User: What is the target, and where does the binder sit?

Expert: The target is a DUF600 family protein from Variovorax, possibly just one domain of it. The site combines exposed strand edges with a neighboring, largely helical patch of aromatic and aliphatic side chains.

User: Here is the target: MNDPARIPQAIFDAVSPLLEPEWVELIVDYSVDETQSDMAASYSVQKGGHLEEVAILLPQVVDGLFRDLRGSLPDRATQAFSTCRYRVTRSGSFEAEYSYDKVDWDSLLARSGWNFPDIATKRTQ

And here is the starting design, an 85-residue minibinder: MEEEEEEEIIGEKVYKNGRALVRVKGDFISMFVFRPEDDGVETYRIIGAQTLNVKDKEQLEKIKKKVKELLEDAEVSKLSLPKLQ

In silico complex, binder last:
Amino acid sequence: MNDPARIPQAIFDAVSPLLEPEWVELIVDYSVDETQSDMAASYSVQKGGHLEEVAILLPQVVDGLFRDLRGSLPDRATQAFSTCRYRVTRSGSFEAEYSYDKVDWDSLLARSGWNFPDIATKRTQ
Amino acid sequence: MEEEEEEEIIGEKVYKNGRALVRVKGDFISMFVFRPEDDGVETYRIIGAQTLNVKDKEQLEKIKKKVKELLEDAEVSKLSLPKLQ
Repeated sequence: MNDPARIPQAIFDAVSPLLEPEWVELIVDYSVDETQSDMAASYSVQKGGHLEEVAILLPQVVDGLFRDLRGSLPDRATQAFSTCRYRVTRSGSFEAEYSYDKVDWDSLLARSGWNFPDIATKRTQ
Repeated sequence: MEEEEEEEIIGEKVYKNGRALVRVKGDFISMFVFRPEDDGVETYRIIGAQTLNVKDKEQLEKIKKKVKELLEDAEVSKLSLPKLQ
């Protein structure tokens, strides 16, 4: 019987060296099926009187850890999760929220960071 | 041996306030967007990052082609990547 916190802890251990000291909350959005996966991560950091969002390029080993997590969980309705939102706070609490809907990879790529013009226009004015 | 796979930059797009780079290493495709800090030192802040893993070689090539099309007005330039890992 595996400790249900073992893999979430390993994910955080792989990411934590990359976080700025004043980080507050890390969020990882992971989507996966039999042919591909997608991971995107950001964290918030306290800068003086406000929070800033900082994007982070995850180490490739994190993909394997999410795949291990997917394989370790009981299937819901006979299928493993397709999407996981992994959230951890500085206090050490973590949460994982799962979805089992089929991933629409074309839509995901169009709406995410792969749509470069949207990134350029999101700067506050 | 020490180096499993060569990293390839397959596209870059320069914006007014930053740059987007797309690189491939094995069956991983990474995109990140960064902005140089305005402090006279070559430091960077990453403002967007995403990594895709594609197991099927044919699908990987299709996604690489789609990414290149999204960068159609970008000229690929040789850049030293920030130390991100």

How do they meet?

Expert: All structures and binding outcomes here are computed predictions, not measurements. Binder residues Ile46, Thr51, Asn53 and Lys55, in and just beyond the fourth strand, form backbone hydrogen bonds with target Ala55, Met39, Ser37 and Thr35, respectively. Side chains from the binder's strands and helix gather around target Trp114 and Phe116.

User: What happens with histidine in place of Phe32 and proline in place of Leu84 in the binder?

Expert: Phe32, on the third strand, rests against target Leu57, while loop residue Leu84 has no lasting partner. The candidate scores about level with the start. His32 only grazes Leu57 and Pro84 stays free, suggesting that the phenyl ring contributes little.

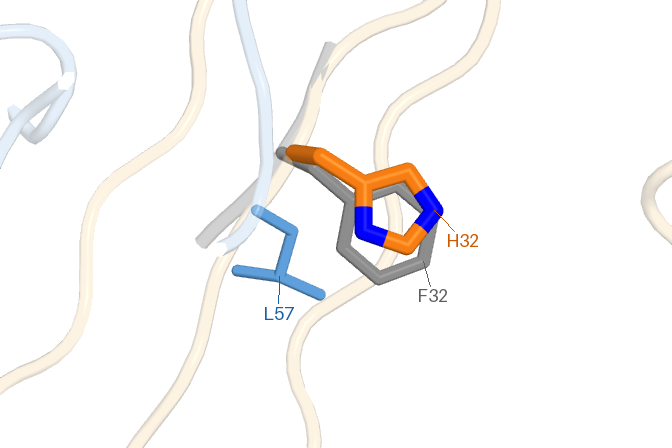
Histidine in place of Phe32 beside target Leu57, with the old side chain gray, the new one orange and target residues blue. Only one of the repeated predictions is pictured each time, with dashes for its possible hydrogen bonds; a bond that most other predictions lack is treated as absent in the text.

User: And arginine in place of Thr51?

Expert: Thr51 lies against target Met39 and pairs with its backbone. The modelled interaction gets weaker. Arg51 keeps both contacts and reaches target Leu57 through Gln60, but binder Val33 loses target Ile119. Accommodating the long side chain may disturb the fit elsewhere.

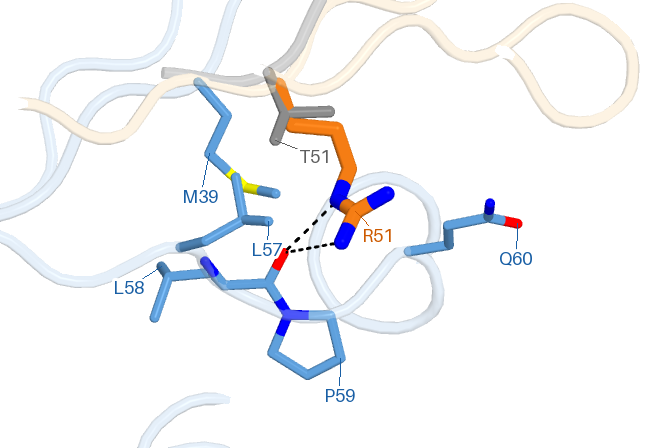
Arginine in place of Thr51, with target Met39 and Leu57 through Gln60.

User: What about methionine in place of Phe28 with lysine in place of Ala49?

Expert: Third-strand Phe28 meets target Gln60 and Asp63, and fourth-strand Ala49 meets target Ile56 and Leu57. This candidate is predicted to bind far worse, with no reliable placement on the target. Lysine may be too large and charged for alanine's hydrophobic niche, though either mutation could be responsible.

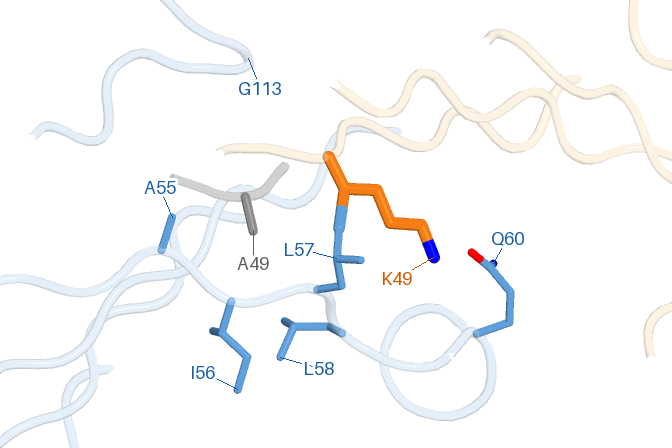
Lysine in place of Ala49, near target Ile56 and Leu57.

User: Leucine in place of Lys66?

Expert: Lys66, on the helix, makes no consistent target contact. Predicted binding is essentially unchanged. Leucine finds no partner either, which probably explains why.

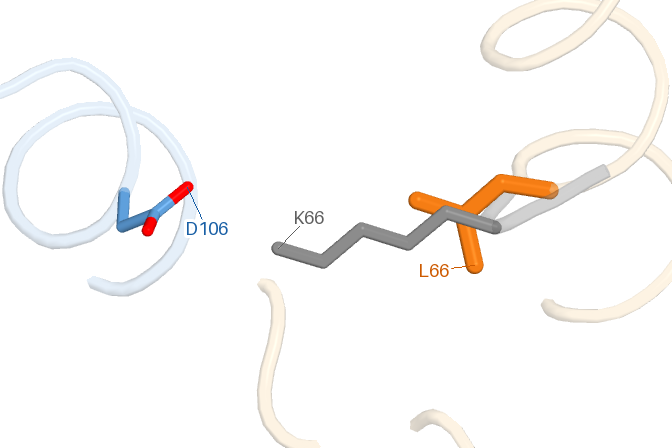
Leucine in place of Lys66, with target Asp106.

User: How about aspartate in place of Arg45 and arginine in place of Gln85?

Expert: Fourth-strand Arg45 forms salt bridges with target Glu20 and Glu52, close to the like-charged target Lys47; terminal Gln85 is free. The candidate scores about the same. Neither new residue engages the target, the binder shifts, and its Tyr15 leaves target Ala120. Repulsion from Lys47 may have offset the bridges' value.

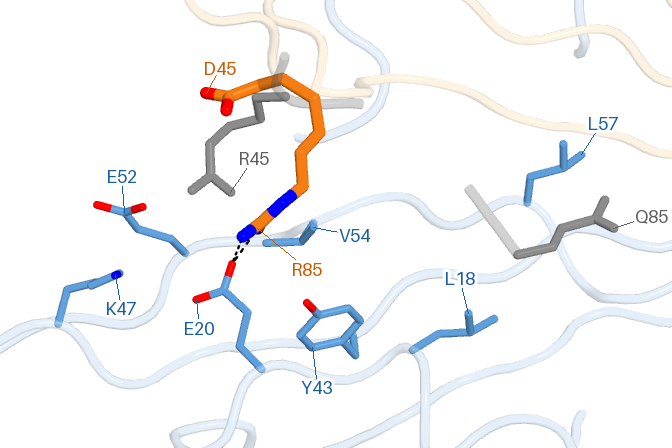
Aspartate in place of Arg45 and arginine in place of Gln85, with target Glu20, Lys47 and Glu52.

User: Proline in place of Ile29, together with valine in place of Arg35?

Expert: Both sit on the third strand, where Ile29 touches target Trp114 and Arg35 has no regular partner. The modelled interaction gets much weaker, and no trustworthy arrangement emerges. Proline lacks the backbone NH used in strand pairing, so it is the likelier cause, though it is not tested alone.

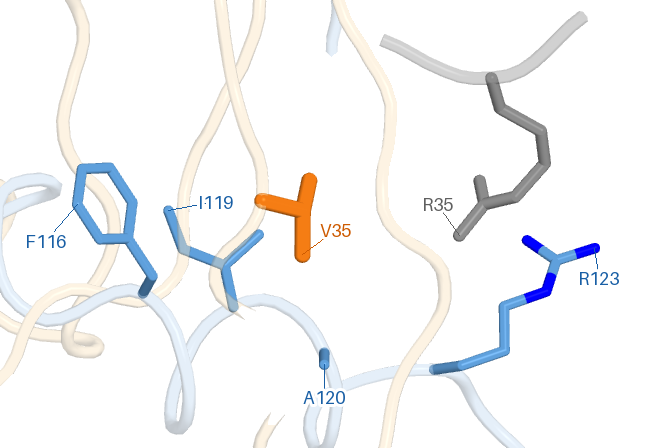
Valine in place of Arg35, overlaid on the earlier design's pose, with target Phe116, Ile119, Ala120 and Arg123.

User: What of arginine in place of Met31 and valine in place of Phe32?

Expert: Third-strand Met31 contacts target Trp114 and Phe116, and Phe32 contacts target Leu57. Expected binding holds steady. Both replacements keep those partners, and Arg31 adds a hydrogen bond to the backbone of target Gly113. Arginine's aliphatic stem plausibly stands in for methionine.

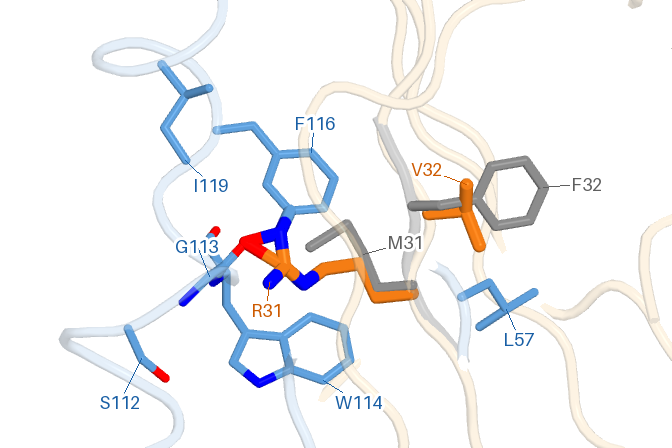
Arginine in place of Met31 and valine in place of Phe32, with target Leu57, Gly113, Trp114 and Phe116.

User: And simply leucine in place of Phe32?

Expert: This again replaces the ring beside target Leu57. The candidate scores level with the start, which remains the best design so far. Leu32 has no stable contact; binder Ala49 gains target Ala55, while binder Ala20 loses target Phe116. Position 32 appears tolerant.

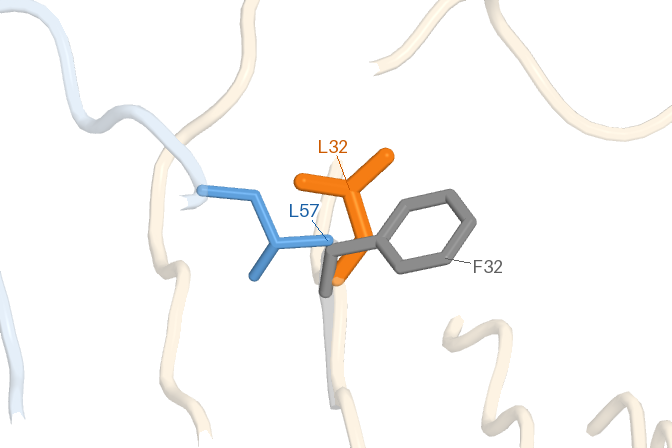
Leucine in place of Phe32, with target Leu57.

User: Valine in place of Met31, plus lysine in place of Leu70?

Expert: Met31 lies against target Trp114 and Phe116, and helix residue Leu70 just brushes Trp114. This candidate is predicted to bind better, so both mutations carry forward. Val31 keeps both rings, Lys70 skims them and target Leu109, and the binder resettles with its Val67 reaching Phe116. Compact valine may let the helix fit more closely, but neither mutation can be credited alone.

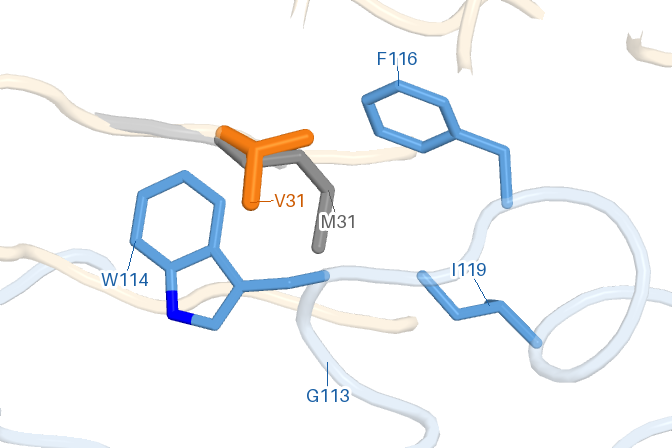
Valine in place of Met31, with target Trp114 and Phe116.

User: From there, glutamine in place of Arg45 and glutamate in place of Lys55?

Expert: Arg45 has its salt bridges and now touches target Val54. Loop residue Lys55 pairs with the backbone of target Thr35, near target Arg67. The candidate scores below the best design so far. Gln45 merely grazes target Glu53, and Glu55 loses the Thr35 hydrogen bond. Since replacing Arg45 is tolerated in an earlier candidate, that backbone bond may be the costlier loss.

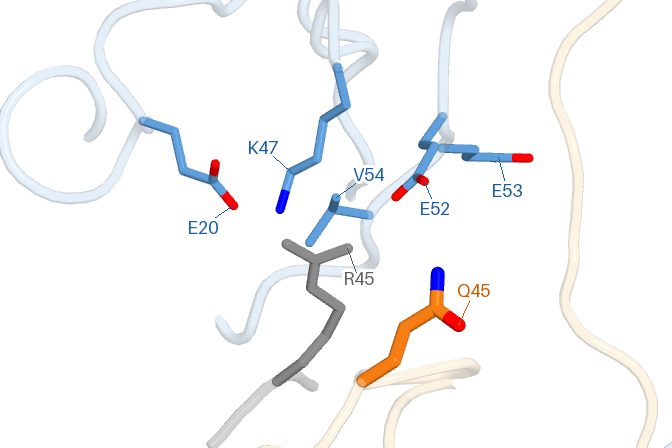
Glutamine in place of Arg45, with target Glu20, Glu52, Glu53 and Val54.

User: What about glutamate in place of Tyr15 and glycine in place of Gln50?

Expert: First-strand Tyr15 now only brushes target Phe116. Fourth-strand Gln50 hydrogen-bonds to target Asp38 and nestles against target Ala40 and Trp114. The result is expected to be a far weaker binder. Glu15 is unengaged and Gly50 makes only glancing contacts. The binder moves, its Ile46 losing the bond to target Ala55 and its Val67 leaving Trp114. Glycine probably leaves a gap and loosens the strand, although Glu15 may contribute.

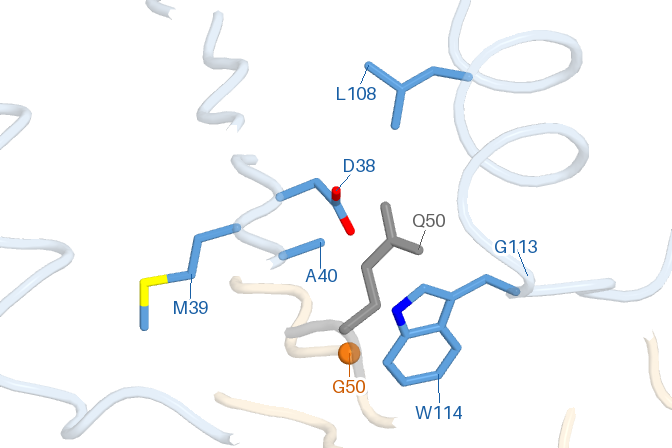
Glycine in place of Gln50, with target Asp38, Ala40 and Trp114.

User: Isoleucine in place of Ala20 and serine in place of Asn53?

Expert: Second-strand Ala20 lightly touches target Phe116, while Asn53 hydrogen-bonds to target Ser37 and Arg67. The pair is predicted to destabilize the complex. Ile20 meets target Phe116 and Ile119, and the binder's helix gains polar contacts, but Ser53 keeps only the Ser37 backbone bond and binder Ile46 unpairs from target Ala55. Those losses may outweigh the gains.

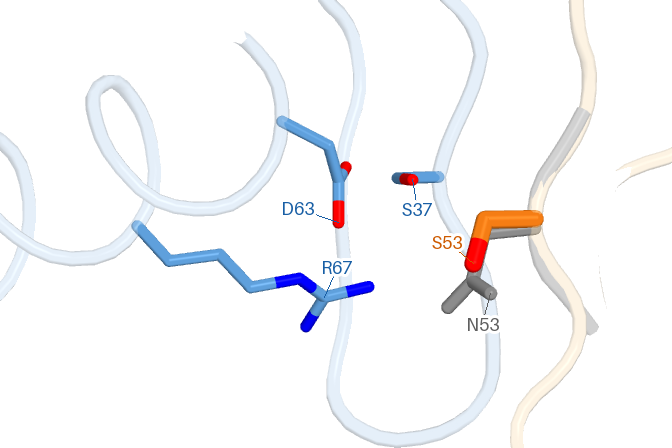
Serine in place of Asn53, with target Ser37, Asp63 and Arg67.

User: How do lysine in place of Ser30 and phenylalanine in place of Leu71 fare?

Expert: Third-strand Ser30 skims target Leu57 and Trp114, and helix residue Leu71 leans on target Phe116. The candidate scores far below the best design so far. Lys30 settles against Leu57, but Phe71 has no lasting contact. The binder shifts, its Ile29 losing Trp114 and its Val67 losing Phe116. Either larger side chain could be upsetting the fit around these rings.

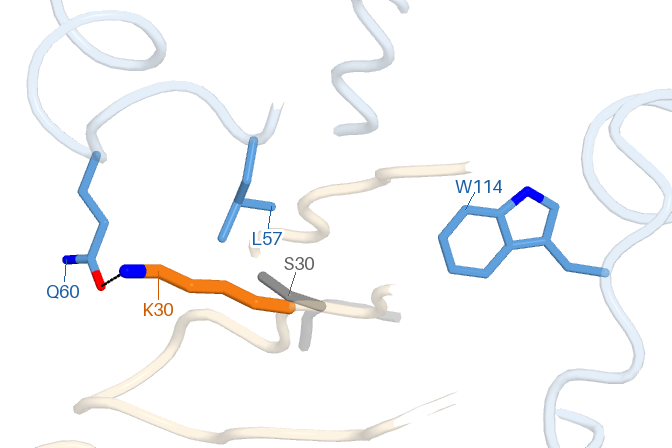
Lysine in place of Ser30, with target Leu57, Gln60 and Trp114.

User: Tyrosine in place of both Val31 and Lys55?

Expert: Val31 touches target Trp114 and Phe116, and Lys55 pairs with target Thr35. The modelled interaction is about as strong as before. Tyr31 retains only Trp114, Tyr55 preserves the backbone bond, and binder Asn53 switches from target Arg67 to target Asp63. At position 55, the backbone may matter more than the side chain.

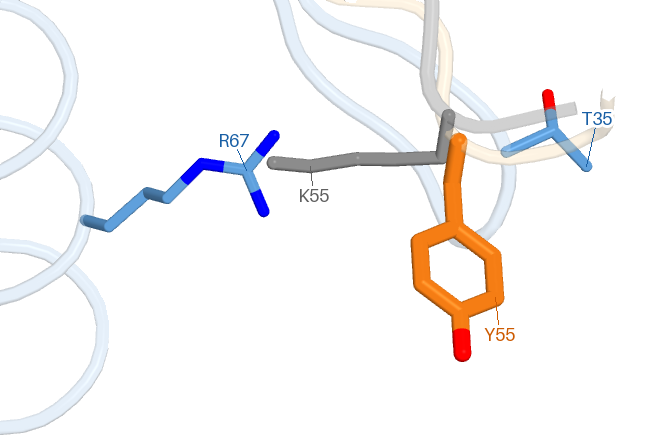
Tyrosine in place of Lys55, with target Thr35 and Arg67.

User: Methionine in place of Leu52?

Expert: Fourth-strand Leu52 sits against target Asp38, Trp105 and Trp114. The modelled interaction gets stronger, and this mutation is kept. Met52 contacts Asp38 and Trp114 but no longer Trp105, so the contacts alone don't explain the gain. Its flexible, unbranched chain may fit with less strain.

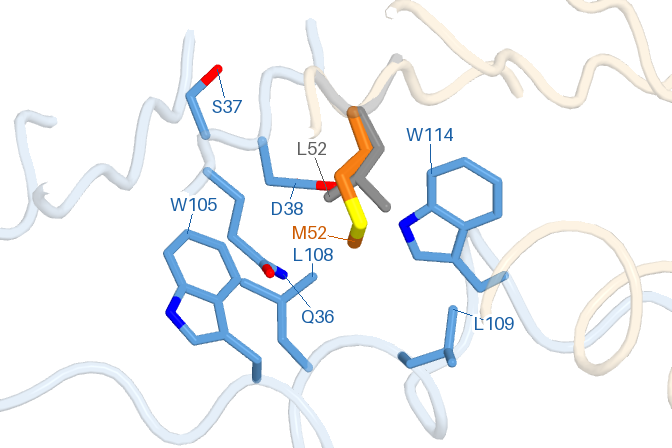
Methionine in place of Leu52, with target Asp38, Trp105 and Trp114.

User: Isoleucine in place of Pro36 and phenylalanine in place of Pro82?

Expert: Neither third-strand Pro36 nor loop residue Pro82 engages the target. Predicted binding hardly moves. The replacements also stay clear, so their hydrophobic surface presumably goes unused.

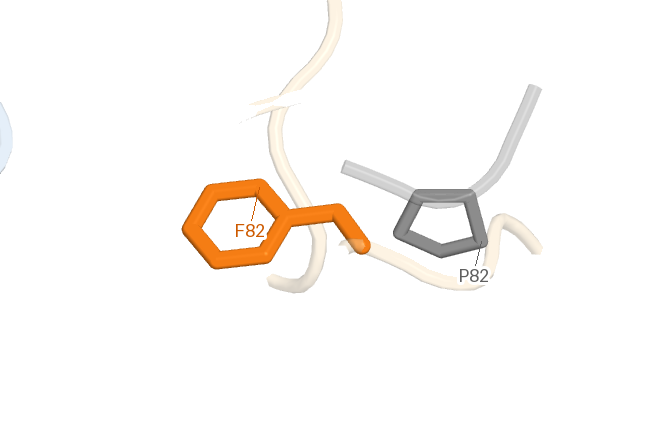
Phenylalanine in place of Pro82, with no target residue close enough to draw.

User: Arginine in place of Gln59?

Expert: Gln59, on the helix, grazes target Gln36. The candidate scores on a par with the best design so far and is not kept. Arg59 hydrogen-bonds to Gln36 and forms a salt bridge with target Asp106, but these may only repay the cost of displacing water.

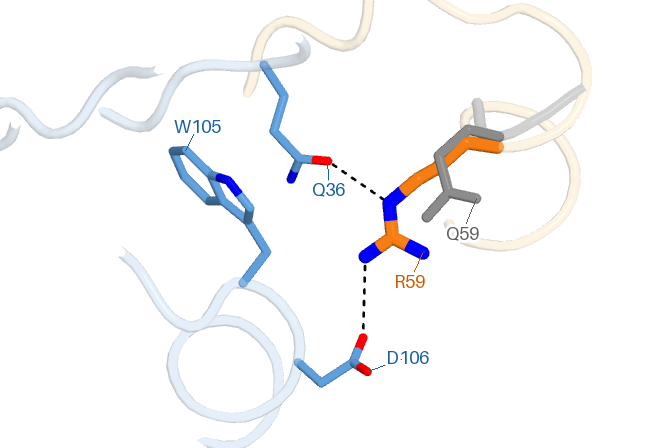
Arginine in place of Gln59, with target Gln36 and Asp106.

User: And tyrosine in place of Gly48?

Expert: Fourth-strand Gly48 makes faint contact with target Ala55 and Ile119. Expected binding is similar, so glycine stays. Tyr48 touches target Gly113 and hydrogen-bonds to its backbone, perhaps too superficial a contact to matter.

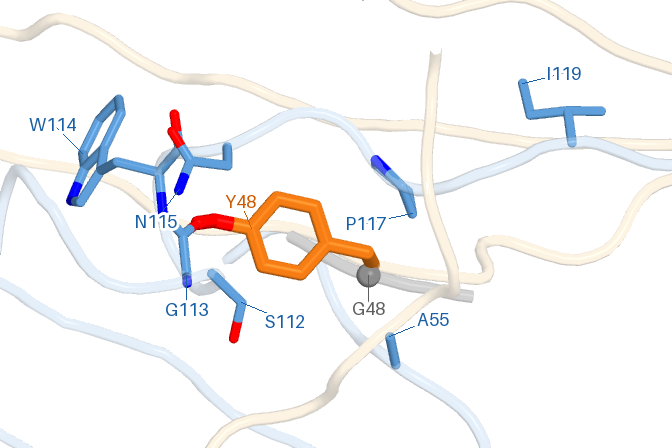
Tyrosine in place of Gly48, with target Ala55, Gly113 and Ile119.

User: Which design is best overall?

Expert: The one with valine in place of Met31, methionine in place of Leu52 and lysine in place of Leu70. It is predicted to bind far better than the start, with a confidently modelled interface.

Its sequence is: MEEEEEEEIIGEKVYKNGRALVRVKGDFISVFVFRPEDDGVETYRIIGAQTMNVKDKEQLEKIKKKVKEKLEDAEVSKLSLPKLQ

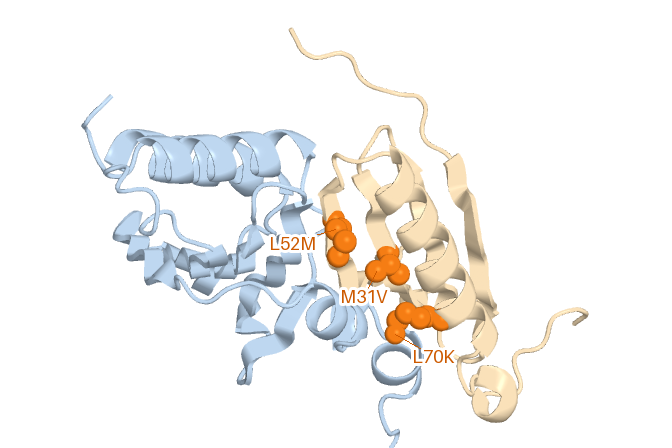
The final complex, with the target pale blue, the binder pale orange and the side chains that differ from the start as orange spheres.

User: What does this target want from a binder?

Expert: The predictions favor backbone pairing from binder positions 46, 51, 53 and 55 to target Ala55, Met39, Ser37 and Thr35. Along that stretch of the binder, they favor glutamine at 50 for target Asp38, threonine over arginine at 51, methionine over leucine at 52, and probably a small residue at 49 and asparagine at 53.

They also favor close nonpolar packing around target Trp114 and Phe116, supplied by binder Val31, Met52, Val67, Leu71 and presumably the stem of Lys70. Binder positions 31 and 32 tolerate varied side chains, and extra polar contacts from 48 or 59 bring no clear predicted benefit.

The changes to avoid, inferred mostly from paired mutations, are proline at binder position 29, glycine at 50, added bulk at 30, 49 or 71, and anything that breaks the backbone pairing with the target.